Sequence changes in a minibinder directed at a Fido domain

The target is the Fido domain of the probable protein adenylyltransferase aq_aa38 from Aquifex aeolicus.

Target sequence: VSEALILWIYENLWKGFNVPKGYRKSDMVIFGAKFSPPPPYVVPNLIRTIVNWLRNEKTIDVVKKSIIFHTLFEVIHPFPDGNGRVGRILLNAILVENGLLNVAFRNREKYISALREAEEGAIVVVEKLSR

Starting minibinder sequence: MSERERRMLRFAFQVLRIQSLGLYSQMGGVDPDVEREFDRVEREIDEAERRGELDFEVVDRFLDRLVRVFYRLNDSLARQRARQ

In silico complex, binder last:
Amino acid sequence: VSEALILWIYENLWKGFNVPKGYRKSDMVIFGAKFSPPPPYVVPNLIRTIVNWLRNEKTIDVVKKSIIFHTLFEVIHPFPDGNGRVGRILLNAILVENGLLNVAFRNREKYISALREAEEGAIVVVEKLSR
Amino acid sequence: MSERERRMLRFAFQVLRIQSLGLYSQMGGVDPDVEREFDRVEREIDEAERRGELDFEVVDRFLDRLVRVFYRLNDSLARQRARQ
């Protein structure tokens, strides 16, 4: 997983649609969240930071890393739309890179509920990284 | 352990549960041992929290148990698909 792969996935998700390329330029609201994502100007650095962490962290089990990365990605909310789908693709890419089968997110309501609960903790980390 | 750290660790539990349910459904949803193990660990986490005994090492050990279940399911599904 790399920053270039993240951008490629986003651009291919929206191929043929009229959506801006690259990271968002505007503040965002996440449906159902009690926090606001970081301002646009820090998004590229935050993404680079969590990608570097993912590559360099060797002491955490890969399944745990994939979950932590997924949560941080969704809190950063780097794209104007499709963040959930891109984030789930990236989580599965991490699994596949490590010889594991990808997973289906069949219970959407439980997934969204669990993610919102975790984002309350993860936003503290993102705010520290933004400084 | 801070309140925010506790929320992060409970999230890891919930995501592992959701990912394991995804694998479980792909296998036909017939392994009740998986559901029992997740329920057991959830009850143990809740109990430790109520007693004020929940710390980082305890939660990490609970997560390790669930990660092992996830690996078991993933491996089982891979074998099942290889036979088909």
């Amino acid at each position: 997983v790399s920053e270039a792969l993240i951008l490629w996935i986003y651009e291919n998700l929206w191929k043929g649609f009229n959506v801006p390329k690259g990271y968002r330029k505007s503040d965002m609201v996440i449906f159902g969240a009690k926090f606001s994502p970081p301002p646009p100007y820090v998004v590229p650095n935050l993404i680079r930071t969590i990608v570097n962490w993912l590559r360099n962290e060797k002491t955490i089990d890969v399944v745990k890393k994939s979950i932590i990365f997924h949560t941080l990605f969704e809190v950063i909310h780097p794209f104007p739309d499709g963040n959930g789908r891109v984030g789930r693709i990236l989580l599965n890419a991490i699994l596949v890179e490590n010889g594991l089968l990808n997973v289906a997110f069949r219970n959407r309501e439980k997934y969204i509920s669990a993610l919102r609960e975790a984002e309350e903790g993860a936003i503290v980390v993102v705010e520290k990284l933004s400084r | 352990m801070s309140e925010r750290e506790r929320r992060m660790l409970r999230f890891a539990f919930q995501v592992l549960r959701i990912q394991s349910l995804g694998l479980y459904s792909q296998m036909g949803g017939v392994d009740p041992d998986v559901e029992r193990e997740f329920d057991r660990v959830e009850r143990e986490i809740d109990e430790a929290e109520r007693r004020g005994e929940l710390d980082f090492e305890v939660v990490d050990r609970f997560l390790d148990r669930l990660v092992r279940v996830f690996y078991r399911l993933n491996d089982s599904l891979a074998r099942q698909r290889a036979r088909q």

All structures and outcomes described here are computed predictions, not measurements.

1. The predicted outcome of F11→I, in the binder's first helix, is a loss in engagement of the target. Neither the starting design nor this variant can be placed on the target with confidence, so contacts cannot explain why the aromatic ring fares better. The starting sequence remains the working design.

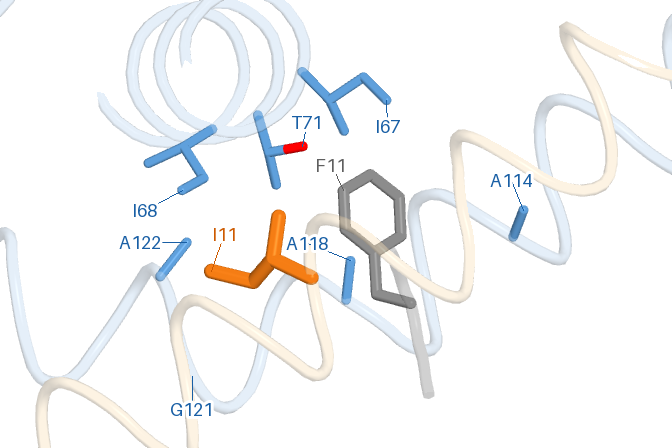
F11→I with target residues including I68, T71 and A122; close-ups show the old side chain in gray, the new in orange and target residues in blue. The close-ups each come from a single predicted structure, whose polar contacts are dashed; the text follows the consensus of the predictions, so the two can differ.

2. Against the working design, G22→I is predicted to make a far better binder. A well-defined pose now emerges, in which the new isoleucine on helix 1 rests against target V103 and F105. It probably supplies a hydrophobic anchor that glycine cannot, and replacing a flexible glycine may also steady the helix. The change is carried forward.

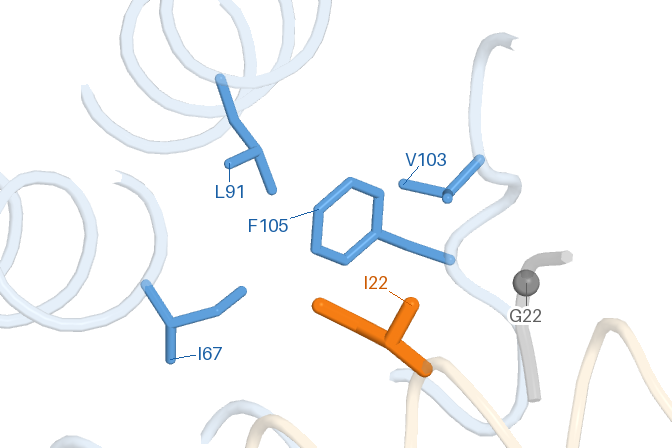
G22→I with target I67, L91, V103 and F105, the old binder laid onto the new pose.

3. The computed binding outcome for R7→H, R17→K and D64→S together is a large loss, and they are dropped. Beforehand, binder R7 on helix 1 touches target V124, binder D64 on helix 3 forms a salt bridge with target K64, and binder R17 has no consistent partner. Afterwards the pose is uncertain. Losing the charge pair may contribute, but the three effects cannot be separated.

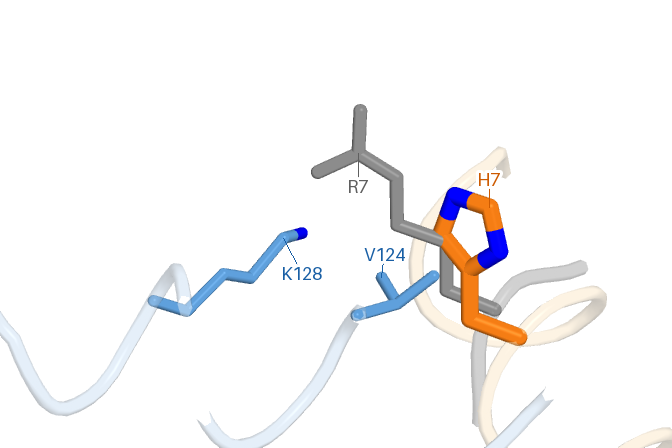
R7→H with target V124 and K128, the old binder superimposed on the new pose.

4. The variant with L63→Q, D64→F and A78→F, all on helix 3, is expected to bind far worse. In the working design, L63 lies against target K64, D64 pairs with that lysine's charge, and A78 only grazes target L101. The variant has no reliable placement and is discarded. Disrupting both the nonpolar and the ionic contact with the lysine is a plausible cause, although no change is tested alone.

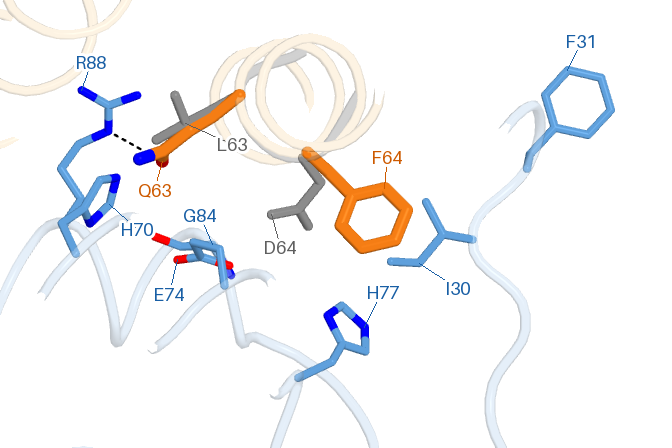
L63→Q and D64→F with target residues including F31, H70 and R88, the old binder laid onto the new pose.

5. With Y24→D on helix 1, the binder is predicted to hold the target far more loosely. The tyrosine makes no persistent target contact, yet replacing it with a short, acidic side chain leaves the complex without a dependable pose. The contacts do not explain this result, and the change is not adopted in this round.

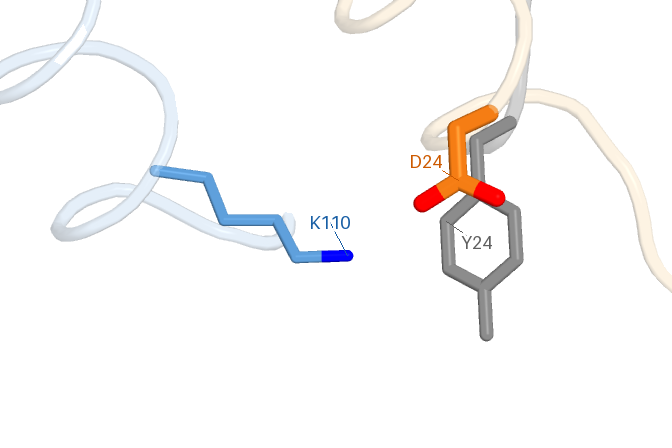
Y24→D with target K110.

6. The modelled outcome of R4→M, near the start of helix 1, is a large loss in engagement. Methionine preserves arginine's contact with target V124 but cannot form its salt bridge with target E127. Further along the helix, binder F11 and V15 both leave target T71, while F11 picks up target I68. The penalty may reflect this repacking as well as the missing charge. Arginine stays.

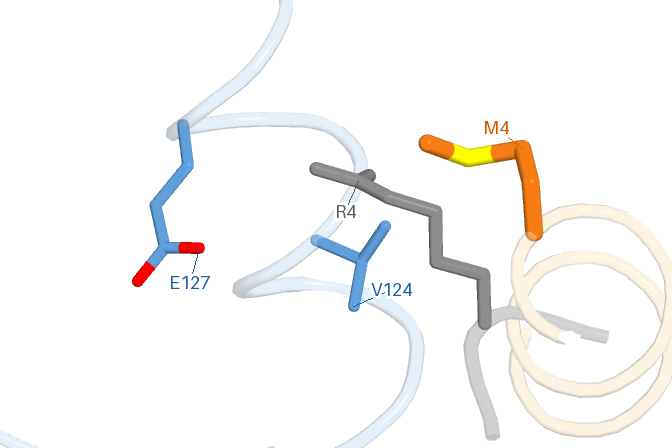
R4→M with target V124 and E127.

7. Relative to the working design, R10→Y is predicted to give a much poorer binder. The arginine, on helix 1, pairs with target E120, whereas the tyrosine variant cannot be positioned reliably. A neutral ring is presumably a poor substitute for a flexible cation facing this glutamate, and the change is rejected.

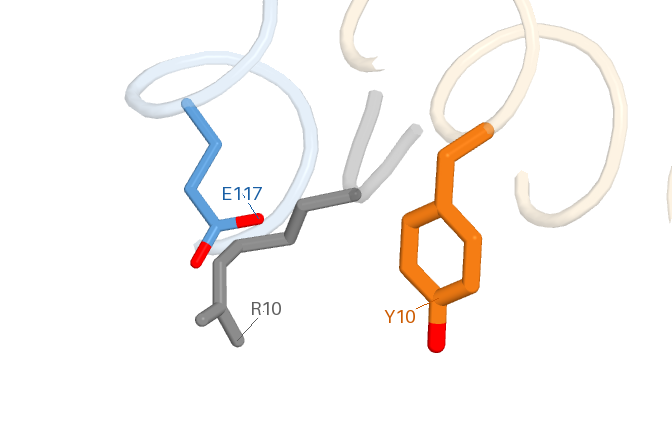
R10→Y with target E117, the old binder overlaid on the new pose.

8. For I22→W, the computed binding outcome is a large loss. Isoleucine sits against target V103 and F105, while tryptophan keeps V103 but trades F105 for target A104 and R106. The binder shifts, and its F11 loses target T71 and L72. The indole appears too bulky to fit without displacing helix 1, so isoleucine is retained.

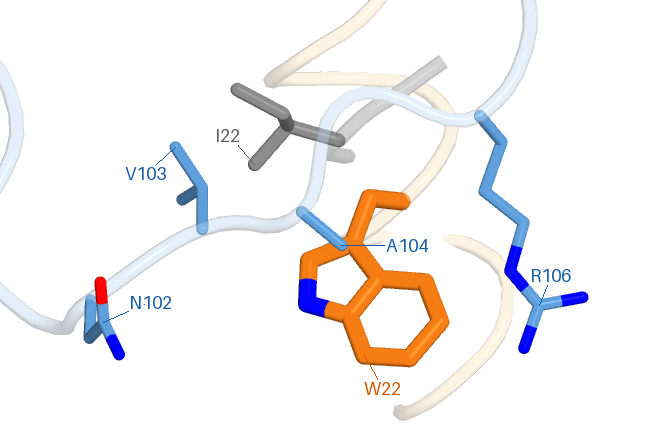
I22→W with target N102, V103, A104 and R106, the old binder laid onto the new pose.

9. The D60→E variant is expected to bind worse than the working design. Either acid at this helix 3 position forms a salt bridge with target K64, so the local contact does not account for the difference. Elsewhere, binder R10 gains a salt bridge with target E117, but binder V15 and I18 lose target T71 and Y111, respectively. The extra methylene may alter how the binder is seated. Aspartate is kept.

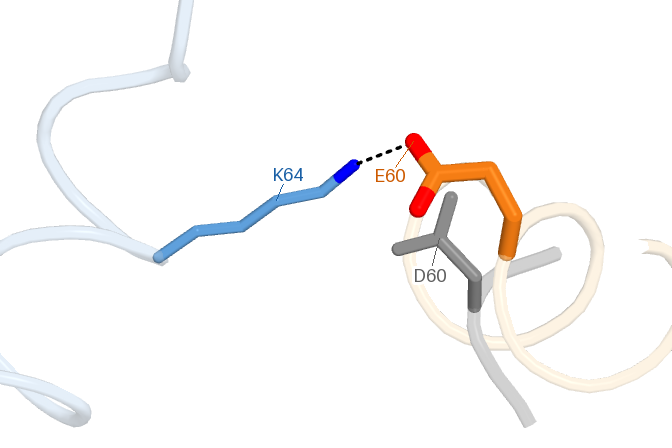
D60→E with target K64.

10. With V15→E, I18→M and N74→F, predicted binding is far looser. In the working design, V15 and I18 on helix 1 together cover target I67, I68, T71, Y111 and L115. On helix 3, N74 touches target L100 and L101 and hydrogen-bonds to the latter's backbone. No trustworthy pose survives the changes, which are set aside. Placing a charge on a largely nonpolar surface, altering the packing shape and removing a hydrogen bond could each contribute.

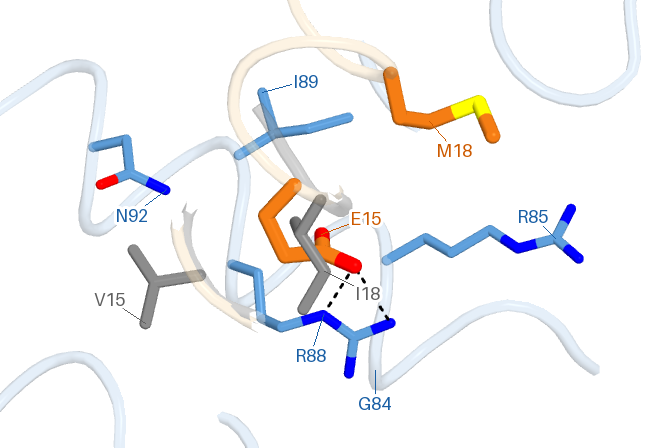
V15→E and I18→M with target residues including R85, R88 and I89, the old binder superimposed on the new pose.

11. The predicted outcome of V67→L is a large loss in engagement. Valine on helix 3 fits against target V63 and K64, and with leucine the binder's placement becomes uncertain. Since both residues are hydrophobic, the likely difficulty is the length or branching of the side chain. The working design keeps valine.

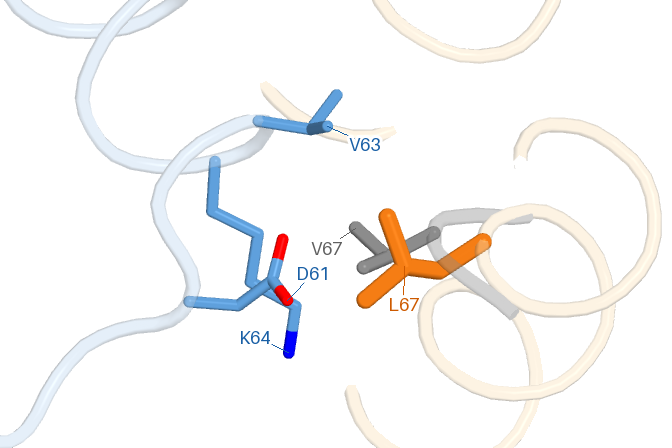
V67→L with target D61, V63 and K64.

12. Against the working design, I18→V is predicted to leave a far poorer binder. Isoleucine reaches target T71, Y111 and L115, but valine meets only target I67. Binder L63 also loses target K64, and new polar contacts from binder R7 and Q14 apparently do not compensate. Valine seems too short to span this patch, and it is not adopted.

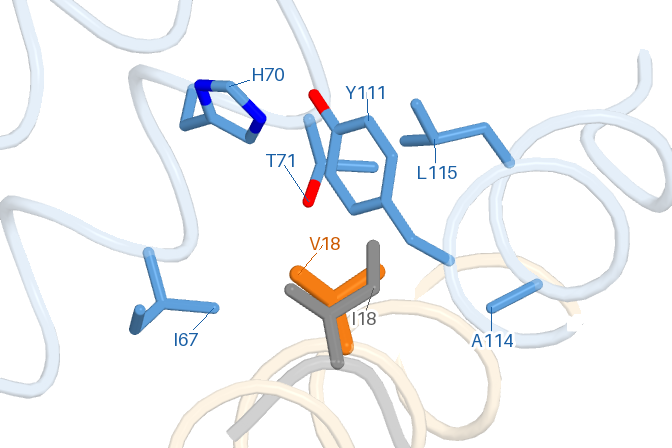
I18→V with target residues including I67, T71, Y111 and L115.

13. The modelled binding outcome for I18→H is a large loss. Histidine gives up target T71 and L115, lies against target N107, K110 and Y111, and hydrogen-bonds to the backbones of N107 and Y111. The pose moves, separating binder F11 from target L72 and V125. Together with the previous round, this suggests that the position needs both nonpolar character and sufficient reach. Isoleucine again stays.

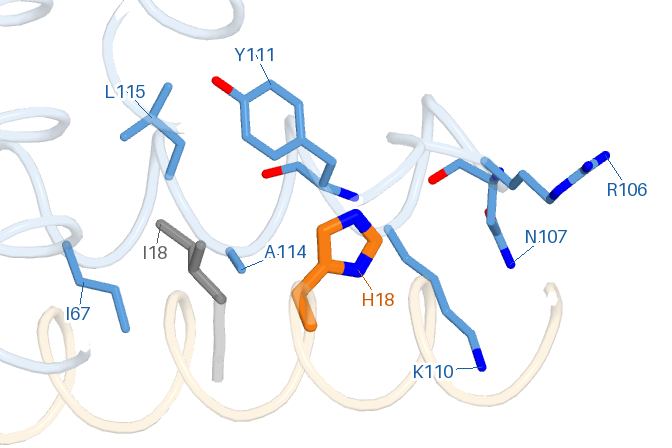
I18→H with target residues including N107, K110, Y111 and L115.

14. The variant combining I22→G, Y71→R and R81→L is expected to bind far worse. It removes the isoleucine that meets target V103 and F105. On helix 3 it also replaces Y71, which hydrogen-bonds to target D61 and touches target V63 and L100, and R81, which rests on target L101. The pose becomes indeterminate and the variant is dropped. Round 2 suggests that restoring glycine would suffice for this, leaving the other two effects unknown.

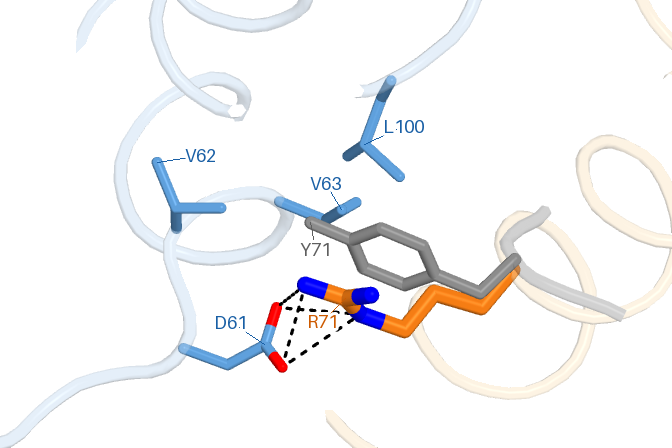
Y71→R with target D61, V62, V63 and L100, the old binder overlaid on the new pose.

15. With Q19→L, L21→A and Q26→N, all on helix 1, the binder is predicted to hold the target more tightly. L19 keeps the contact with target I67, now through a nonpolar side chain. A21 touches target Y111 as well as K110, perhaps because its small size permits a closer approach. N26 retains target V103 and the hydrogen bond to the backbone of target A104, and adds packing against A104. Nearby, binder Y24 gains target K110, while binder S25 loses contacts with target A104 and R106. No single change can be credited, and all three enter the working design.

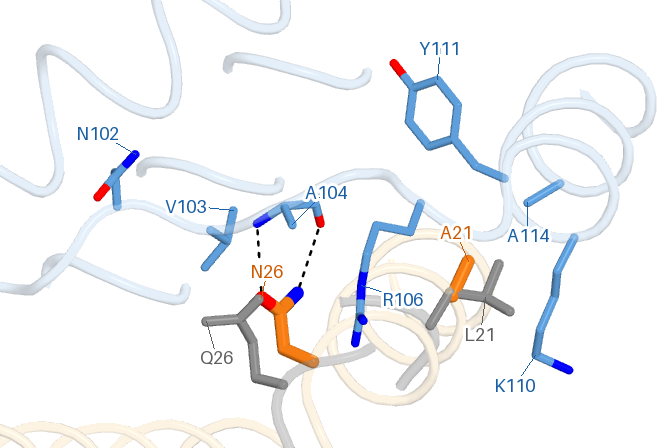
Q26→N and L21→A with target residues including V103, A104, K110 and Y111.

16. The predicted outcome of Y24→D on this working design is a slight improvement in engagement. Here the tyrosine lies against target N107 and K110. Aspartate keeps the K110 contact and hydrogen-bonds to N107, while binder S25 regains target R106 and binder E42, on helix 2, forms a salt bridge with target K110. The contrast with round 5 suggests that the intervening changes bring position 24 within reach of polar partners suited to an acid. The change is kept.

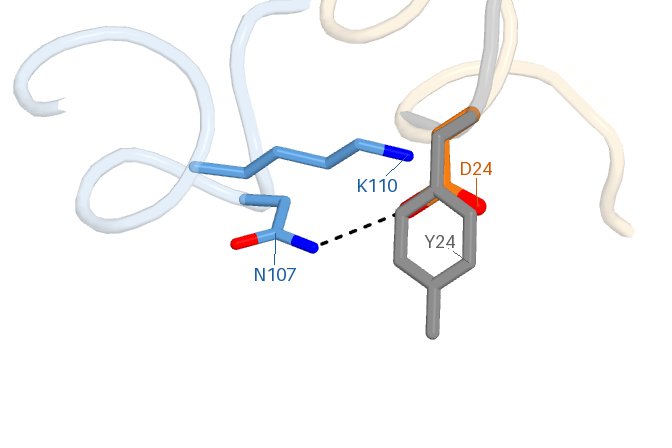
Y24→D with target N107 and K110.

The best design overall carries Q19→L, L21→A, G22→I, Y24→D and Q26→N. Its interface is modelled with confidence, and it is predicted to bind far better than the starting design.

Final sequence: MSERERRMLRFAFQVLRILSAILDSNMGGVDPDVEREFDRVEREIDEAERRGELDFEVVDRFLDRLVRVFYRLNDSLARQRARQ

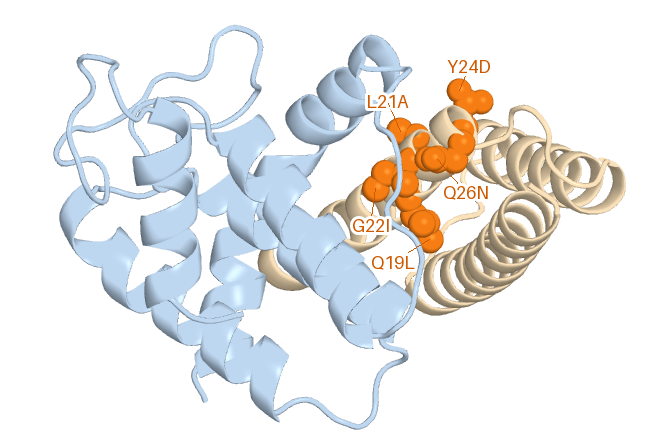
The final complex, with the target in pale blue, the binder in pale orange and side chains that differ from the start as orange spheres.

The predictions favor a binder that presents a closely fitted hydrophobic stripe on helix 1. Binder F11, V15, I18 and L19 cover the target surface around I67, I68, T71 and L115, and binder I22 extends the stripe onto target V103 and F105. Size matters here: isoleucine is preferred to glycine and tryptophan at position 22, and to valine and histidine at position 18. Near the end of this helix, the favored design has a small A21 and short polar residues, with D24, S25 and N26 hydrogen-bonding to the target loop from A104 to N107. Aspartate at position 24 helps only after the changes at 19, 21 and 26.

On helix 3, the predictions favor surrounding target K64 with the acids D60 and D64 and the aliphatic L63 and V67. Binder Y71 and N74 add packing and hydrogen bonds at target D61 and L101, although they, like L63 and D64, are tested only in combinations. The changes to avoid, by these predictions, are uncharged replacements such as R4→M and R10→Y, added bulk or polarity in the hydrophobic stripe, and even a single extra carbon at binder position 60 or 67.